# A nanobody against a helical face of a glyoxalase-family enzyme

An aspartate stood out from the middle of a helix on the target, a catechol 2,3-dioxygenase-like enzyme of the lactoylglutathione lyase family. That helix and the strands beside it formed the site for a 113-residue nanobody. All structures and binding effects described here were computed, not measured, and may be mistaken.

Target sequence: MIDHLDHLVLTTADEAACIDFYTRVLGMRLESFGAGRSAFVFGAQKINLHVRGREFEPKAHLPVPGALDLCFIASVPLEDFIRHAEACGQRIIEGPVLRTGAAFRIRSVYLRDPDLNLIEVSERAEA

Starting nanobody: DVQLQASGGGSVQAGGSLRLSCVASQNINRFSILGWYRQVPGSQRERVALIVGGKTLYAGSVEGRFTISRDNAKNSIYLQMNNLKPEDSAVYYCRAYRSRSYWGQGTQVTVSS

Structure prediction before any mutation:
């Protein structure tokens, strides 16, 4: 019955640091909706943003900042992303390495967002 | 180091207006996020408004009544507060962010019914 993932929710301990990372470092678009709600939009998907202690109801049972492990497919060559991330002061903590993606093999690097969520950024690897 | 000086608070009756100002000791173009926050005693500091690149964000409770703006030539961030309500009473703090946060000392806003 399920066709695809539409969105997920990120709960952050520091809204400004989180917004800076997902917009400036990852290149997502910040959008407002509802009464004071925010999301990061990329491709045909989004991440809705909650701030710890001020989450919108209903919410996850344990909305712990730092609990996410996410993989994104880059729209630019992975080396261009690495160069950009390092220029933004981010540290690549692992990779490039080969991984199995949902639709194809991927080449990935890993970094941490401000809540220490694990962020994998990948490009399609040719087989 | 960066210093932020907030001012413009005061007492006003409900329905009134105030304009808050925050002057930075350095060029505000270097920051990726500029904002205003408020805090009542015993509560966590809450975001009122942000400037993020070319976009602005507002708390739902102030949308349509408050406007955040900046003047790069004066290294200043402003919060225009219209149609003030008693629940807007708080200490207001300005914030500048890039890699770390810099906070103003706060300015008290008191709205009486």
């Amino acid at each position: 019955m399920i066709d695809h993932l539409d969105h997920l929710v990120l709960t952050t301990a520091d809204e400004a640091a989180c917004i800076d990372f997902y917009t400036r470092v990852l290149g997502m678009r910040l959008e407002s909706f509802g009464a004071g709600r925010s999301a990061f939009v990329f491709g045909a998907q989004k991440i809705n943003l909650h701030v710890r202690g001020r989450e919108f109801e209903p919410k996850a049972h344990l909305p712990v900042p730092g609990a996410l492990d996410l993989c994104f497919i880059a729209s630019v060559p992975l080396e261009d992303f690495i160069r950009h991330a390092e220029a933004c002061g981010q540290r690549i903590i692992e990779g490039p390495v080969l991984r199995t993606g949902a639709a194809f093999r991927i080449r990935s690097v890993y970094l941490r967002d401000p809540d220490l969520n694990l962020i994998e950024v990948s490009e399609r690897a040719e087989a | 180091d960066v210093q932020l000086q907030a001012s413009g608070g005061g007492s006003v009756q409900a329905g009134g207006s105030l304009r808050l100002s925050c002057v930075a000791s350095q060029n505000i173009n270097r920051f990726s996020i500029l904002g205003w926050y408020r805090q009542v005693p015993g509560s966590q500091r809450e975001r009122v408004a942000l400037i993020v690149g070319g976009k602005t964000l507002y708390a739902g409770s102030v949308e349509g009544r408050f406007t955040i703006s900046r003047d790069n030539a004066k290294n200043s961030i402003y919060l225009q507060m219209n149609n003030l309500k008693p629940e807007d009473s708080a200490v207001y703090y300005c914030r500048a962010y890039r890699s770390r946060s810099y906070w103003g000392q706060g300015t008290q806003v008191t709205v009486s019914s």

Numbering runs sequentially along each chain, without an antibody scheme. The aspartate was the target's D20, which in the starting model hydrogen-bonded to the nanobody's S32 and lay against its I33 and Y97. Nearby, the target's D14, E15, E31 and R54 formed salt bridges with the binder's R95, R47, K55 and E46, respectively. Each trial altered the best design so far, called the parent, and was judged against it.

## The loops along the helix

With R98V in place, in the first trial, the nanobody was predicted to bind far worse than the parent. R98, in CDR3, had sat close to the target's R24, an apparently unfavorable meeting of positive charges. Valine removed that charge, yet the variant could not be docked with confidence. The arginine may have offered something, perhaps its long aliphatic stem, that outweighed the repulsion.

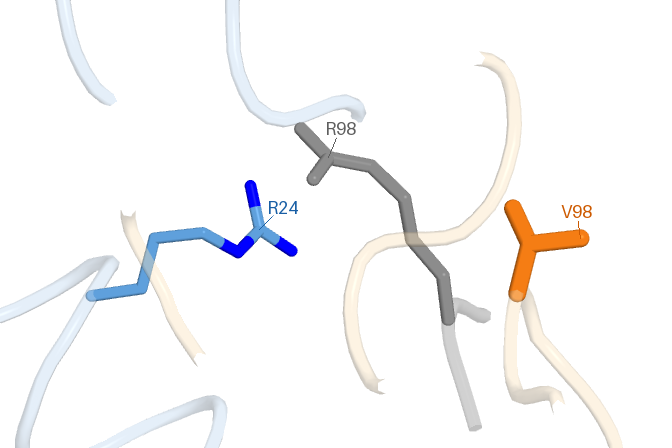
R98V near the target's R24, with the old side chain in gray, the new one in orange and target residues in blue. Throughout, dashed lines are the polar contacts of just the one model drawn; the discussion ignores those that don't recur across predictions.

The second trial, L50G, was computed to be strongly destabilizing for binding. L50, in CDR2, had only grazed the target's E15 and I19, but glycine left the complex without a reliable pose. So little contact hardly explained the loss; the leucine may have supported neighboring binder side chains.

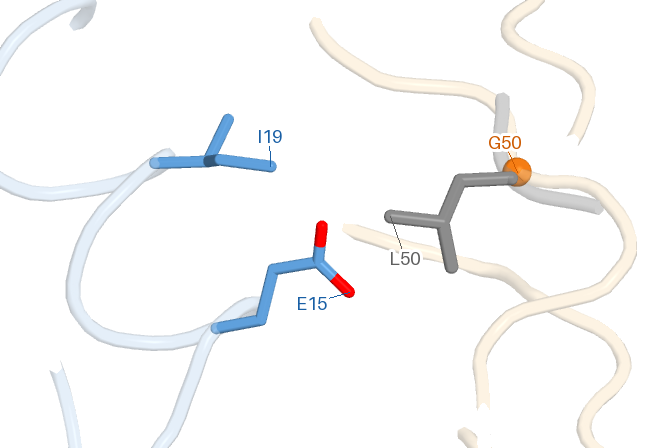
L50G beside the target's E15 and I19.

Next came Y97T, which gave a much looser predicted binder than the parent. The CDR3 tyrosine had rested on the target's A17 and D20, and no convincing complex emerged with threonine. Alanines leave a helix surface low and open, and a short side chain probably could not cover it as a ring did.

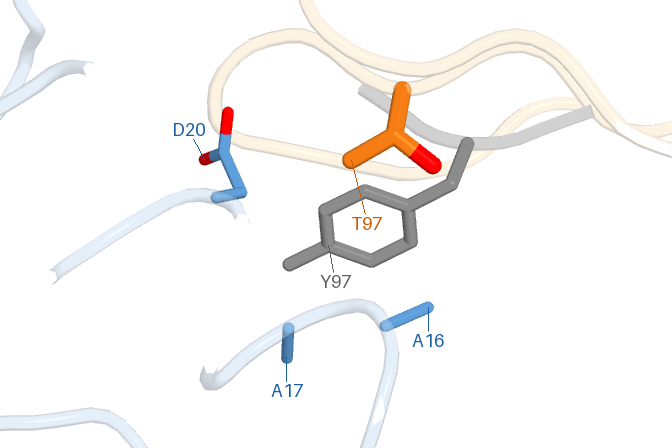
Y97T against the target's A16, A17 and D20.

The pair S32N and R95Y made a far weaker candidate in the calculations, with no dependable binding mode. The binder's S32, in CDR1, had hydrogen-bonded to the target's D20, and R95, in CDR3, had paired with the target's D14. Tyrosine could not form that salt bridge and asparagine changed the donor's reach, but the blame could not be divided between them.

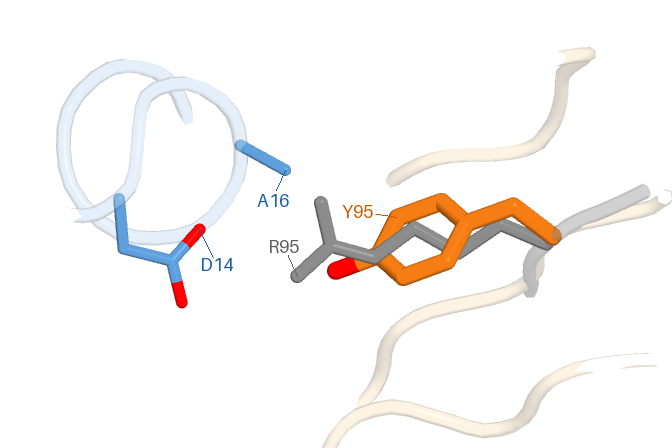
R95Y near the target's D14 and A16, with the variant superposed on the parent's pose.

The Y97W variant's predicted grip on the target was much looser than the parent's. Tryptophan kept an aromatic surface where tyrosine had met the target's A17 and D20, yet its docking was uncertain. Aromatic character alone was apparently insufficient, and the larger ring system may have fitted poorly.

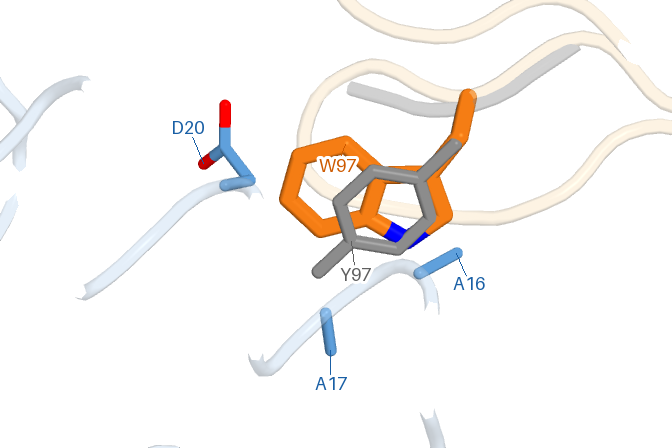
Y97W against the target's A16, A17 and D20.

## Between the helix and the strands

V52I was flagged for a large predicted loss of affinity. V52, in CDR2, had nestled against the target's I19 on the helix and L30 on a strand. Isoleucine added just one methylene group, but no trustworthy pose remained, suggesting that this hydrophobic patch had little spare room.

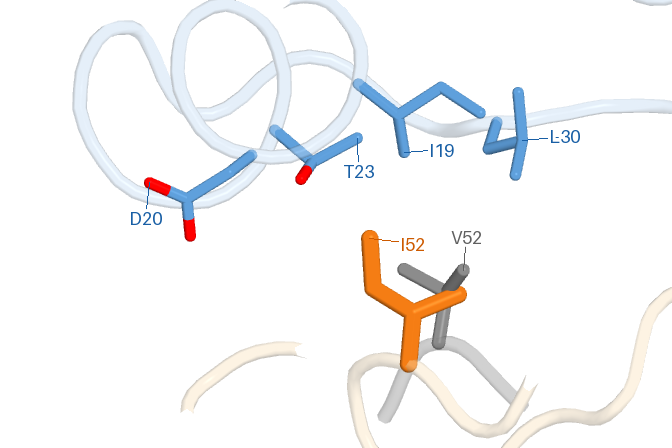
V52I among the target's I19, D20, T23 and L30.

With L50W, the nanobody was expected to bind far less well. A large ring might have extended leucine's faint contact with the target's E15 and I19, but the model found no secure placement. Since glycine had fared badly too, the position seemed to need a side chain of intermediate size.

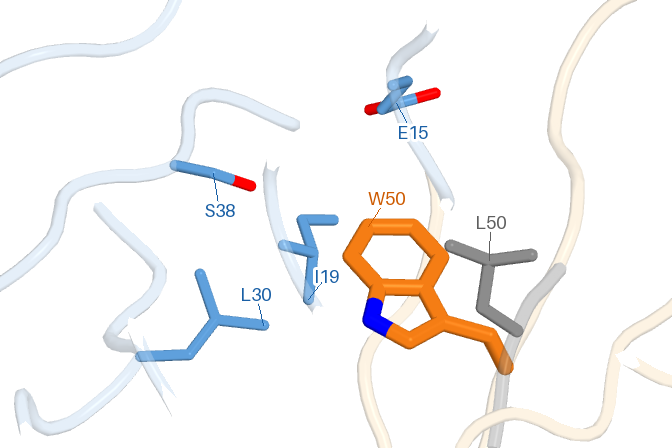
L50W near the target's E15, I19, L30 and S38.

For Y97Q, the computed verdict was a severe destabilization of binding. Glutamine offered hydrogen-bonding groups but no ring to lay on the target's A17 and D20, and the complex was left ill defined. Polarity, it seemed, could not stand in for tyrosine's shape.

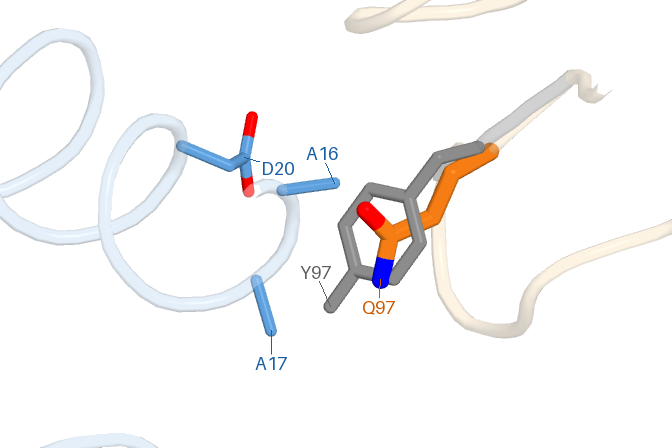
Y97Q by the target's A16, A17 and D20, with the variant superposed on the parent's pose.

The next trial evaluated L50I, and the result was a far looser modelled binder, again lacking a credible pose. Isoleucine matches leucine in size but branches closer to the backbone. The light contacts with the target's E15 and I19 did not account for this sensitivity, which suggested that shape mattered as well as volume.

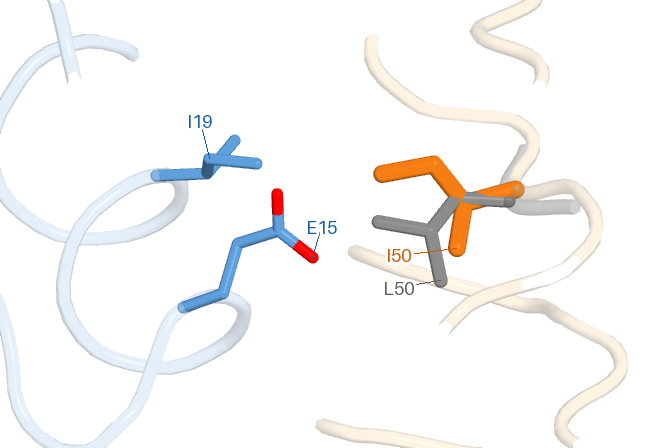
L50I beside the target's E15 and I19.

The nanobody with L57G was a much weaker predicted binder than the parent. L57, in CDR2, had leaned on the target's L30, and without its side chain the nanobody could not be positioned reliably. Glycine probably gave up useful coverage of the strand and may also have loosened the loop.

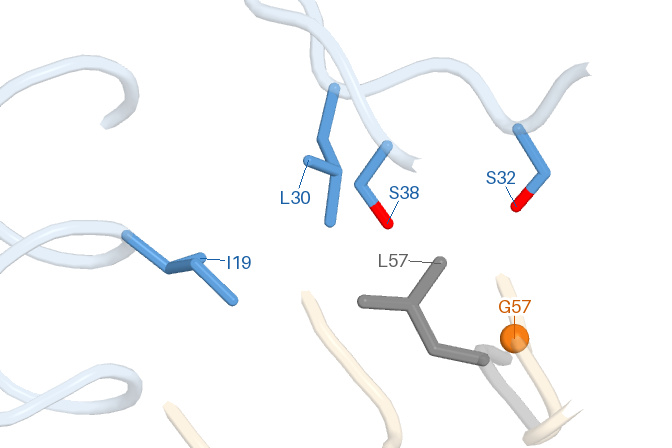
L57G near the target's I19, L30, S32 and S38.

## The helix face and its flanks

With I33V and S99N together, the predicted grip was tighter than before, and this variant became the parent. In CDR1, I33 had touched the target's A16, I19 and D20, whereas valine touched only A16. In CDR3, S99 had made no lasting contact, whereas asparagine hydrogen-bonded to the target's R24. The binder's L50 also settled onto E15, and its L57 onto S38. The new bond or a better seating could have helped, but neither substitution was tested alone.

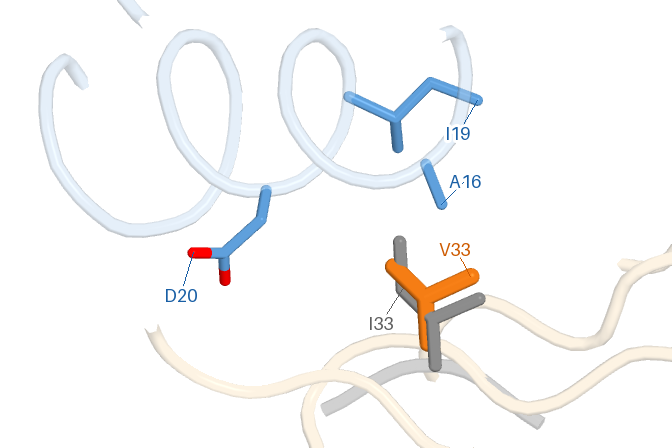
I33V against the target's A16, I19 and D20.

N99G registered as a predicted loss of affinity. The asparagine's hydrogen bond to the target's R24 disappeared, and glycine merely brushed D20 and R24. This supported a useful role for the asparagine, although it did not apportion the previous gain, since glycine was not the original serine.

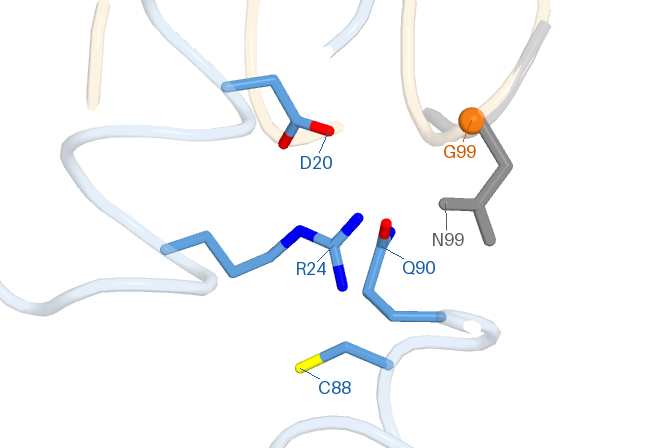
N99G near the target's D20, R24, C88 and Q90.

With L57R in place, the nanobody was predicted to bind about as well as the parent, which was retained. Leucine had lain on the target's L30 and S38; arginine formed a salt bridge with E15, covered I19 and hydrogen-bonded to S38. The pose shifted, bringing the binder's S32 onto R24, V33 onto D20 and L50 from E15 to A16. However, V52 left the target's L30, and K55 lost its hydrogen bond to that residue's backbone. Gains and losses apparently cancelled.

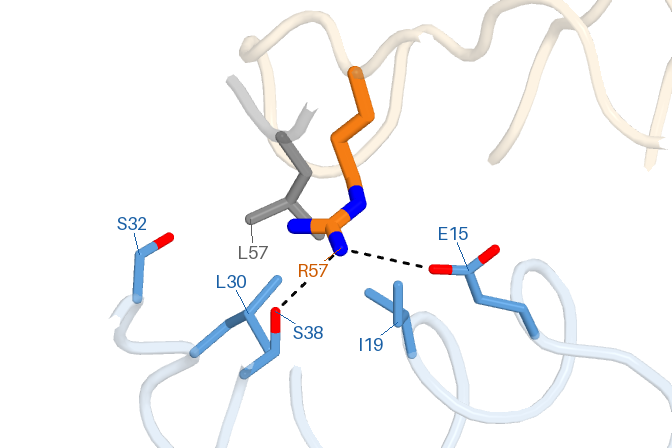
L57R among the target's E15, I19, L30, S32 and S38.

Y97F was computed to destabilize binding. In this parent, tyrosine covered the target's A16, A17 and D20; phenylalanine kept A17 and D20 but lost A16. Farther away, the binder's L50, K55 and L57 lost their packing on E15, L30 and S38, respectively. The six-membered ring seemed to preserve the pose where other replacements had not, while the hydroxyl may have refined the seating.

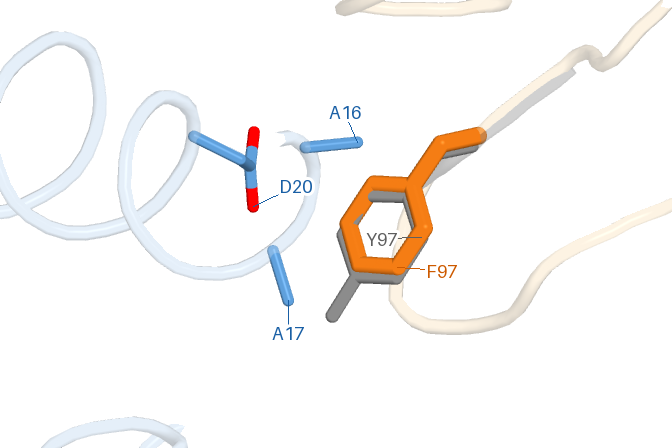
Y97F against the target's A16, A17 and D20.

Combining L50G with Y97F produced a far looser predicted binder than the parent, with no well-defined complex. L50 had been resting on the target's E15, and Y97 on A16, A17 and D20. Because Y97F alone had kept a pose, the further damage pointed to the missing leucine, in line with the earlier L50G trial.

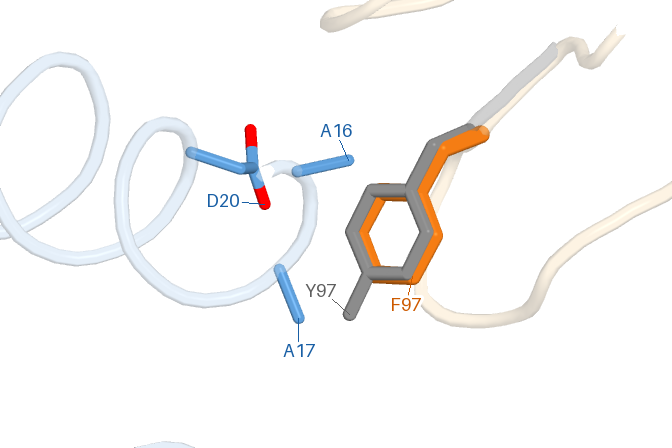
Y97F by the target's A16, A17 and D20, with the double variant superposed on the parent's pose.

The nanobody with S32T was a stronger predicted binder and took over as the parent. Its serine had hydrogen-bonded to the target's D20 and R24 and lain against D20; threonine kept the D20 interactions but gave up R24. The binder's V33 now reached I19, and the backbone of N99 bonded to D20. Meanwhile K55 lost its bond to the target's L30 backbone, and L57 drew away from L30 and S38. The added methyl group may have favored a snugger fit on the helix that outweighed those losses.

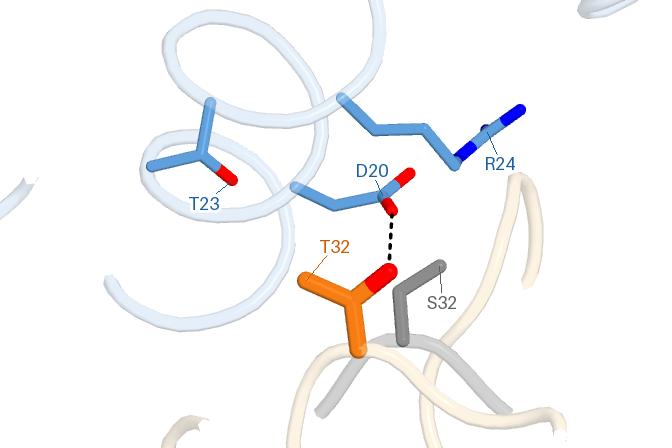
S32T near the target's D20, T23 and R24.

With T32S and R98N, the modelled grip was looser than before. Serine kept the hydrogen bond to the target's D20 but not the packing, and asparagine scarcely reached R24, against which R98 had lain despite their like charges. The binder's V33 left I19, L50 left E15 and K55 stopped packing on L30. In exchange, K55 regained its bond to the L30 backbone, L57 returned to L30 and E46 packed against R54. Reversing S32T could have explained the decline by itself, so the effect of R98N remained unresolved.

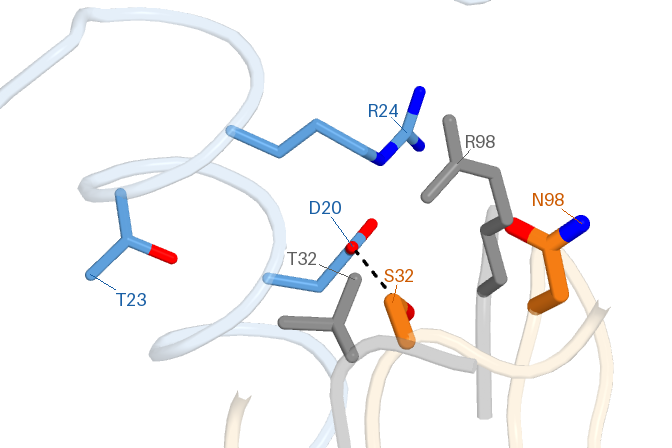
T32S and R98N near the target's D20, T23 and R24.

## CDR2 at the strands

L57V was flagged for a predicted drop in affinity. In this parent, leucine only skimmed the target's E15, I19, S32 and S38, and valine made similarly faint contact with G36 and S38. Those contacts explained little. Still, with glycine far worse and arginine tolerated, the position appeared to favor reach.

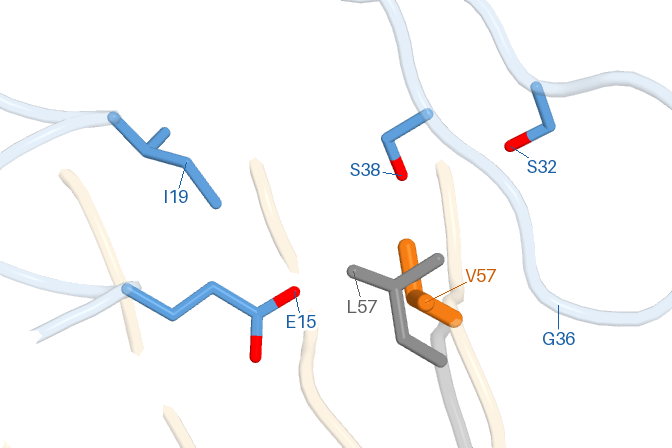
L57V near the target's E15, I19, S32, G36 and S38.

With K55V in place, the nanobody was predicted to bind better, and the substitution was kept. The CDR2 lysine had lain on the target's L30 and formed a salt bridge with E31. Valine gave up the bridge but held L30, and the binder's L57 came back onto S38. An exposed ion pair often contributes little after desolvation, so a compact hydrophobic side chain may have suited this strand better.

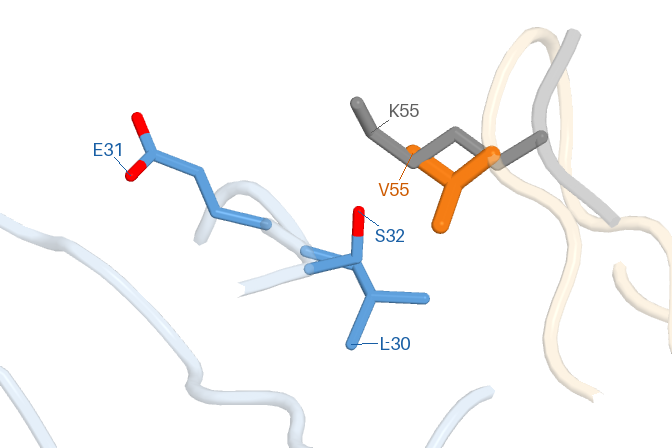
K55V beside the target's L30, E31 and S32.

## The interface as a whole

The best design carried S32T, I33V, K55V and S99N. It was predicted to bind far better than the starting nanobody, and its interface was modelled with confidence.

Final nanobody: DVQLQASGGGSVQAGGSLRLSCVASQNINRFTVLGWYRQVPGSQRERVALIVGGVTLYAGSVEGRFTISRDNAKNSIYLQMNNLKPEDSAVYYCRAYRNRSYWGQGTQVTVSS

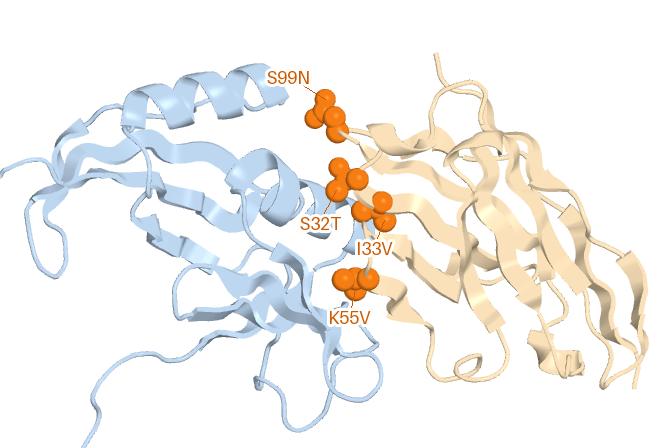
The final complex, with the target in pale blue, the nanobody in pale orange and the side chains that differ from the start as orange spheres.

The predictions favored a binder fitted closely around the target's D20. Threonine at binder position 32 both hydrogen-bonded to it and packed against it, while tyrosine at 97 covered A16, A17 and D20 better than any replacement tried. Asparagine was preferred to glycine at 99, although its bond in the final model ran from its backbone to D20. V33 lay on A16 and I19, with its own contribution unproven.

In CDR2, the models favored aliphatic side chains of particular shapes: leucine at 50 against the target's E15, valine at 52 on I19 and L30, valine at 55 on L30, and a long side chain such as leucine at 57 by S38. Salt bridges from the binder's R95 and framework residues R47 and E46 to the target's D14, E15 and R54 persisted, though none was tested alone.

The predictions argued against glycine at 50, 57 or 99, extra bulk at 50 or 52, and valine in place of R98 or L57. They also cautioned against judging by charge alone: the favored binder gave up its salt bridge to the target's E31 and kept R98 packed against the like-charged R24.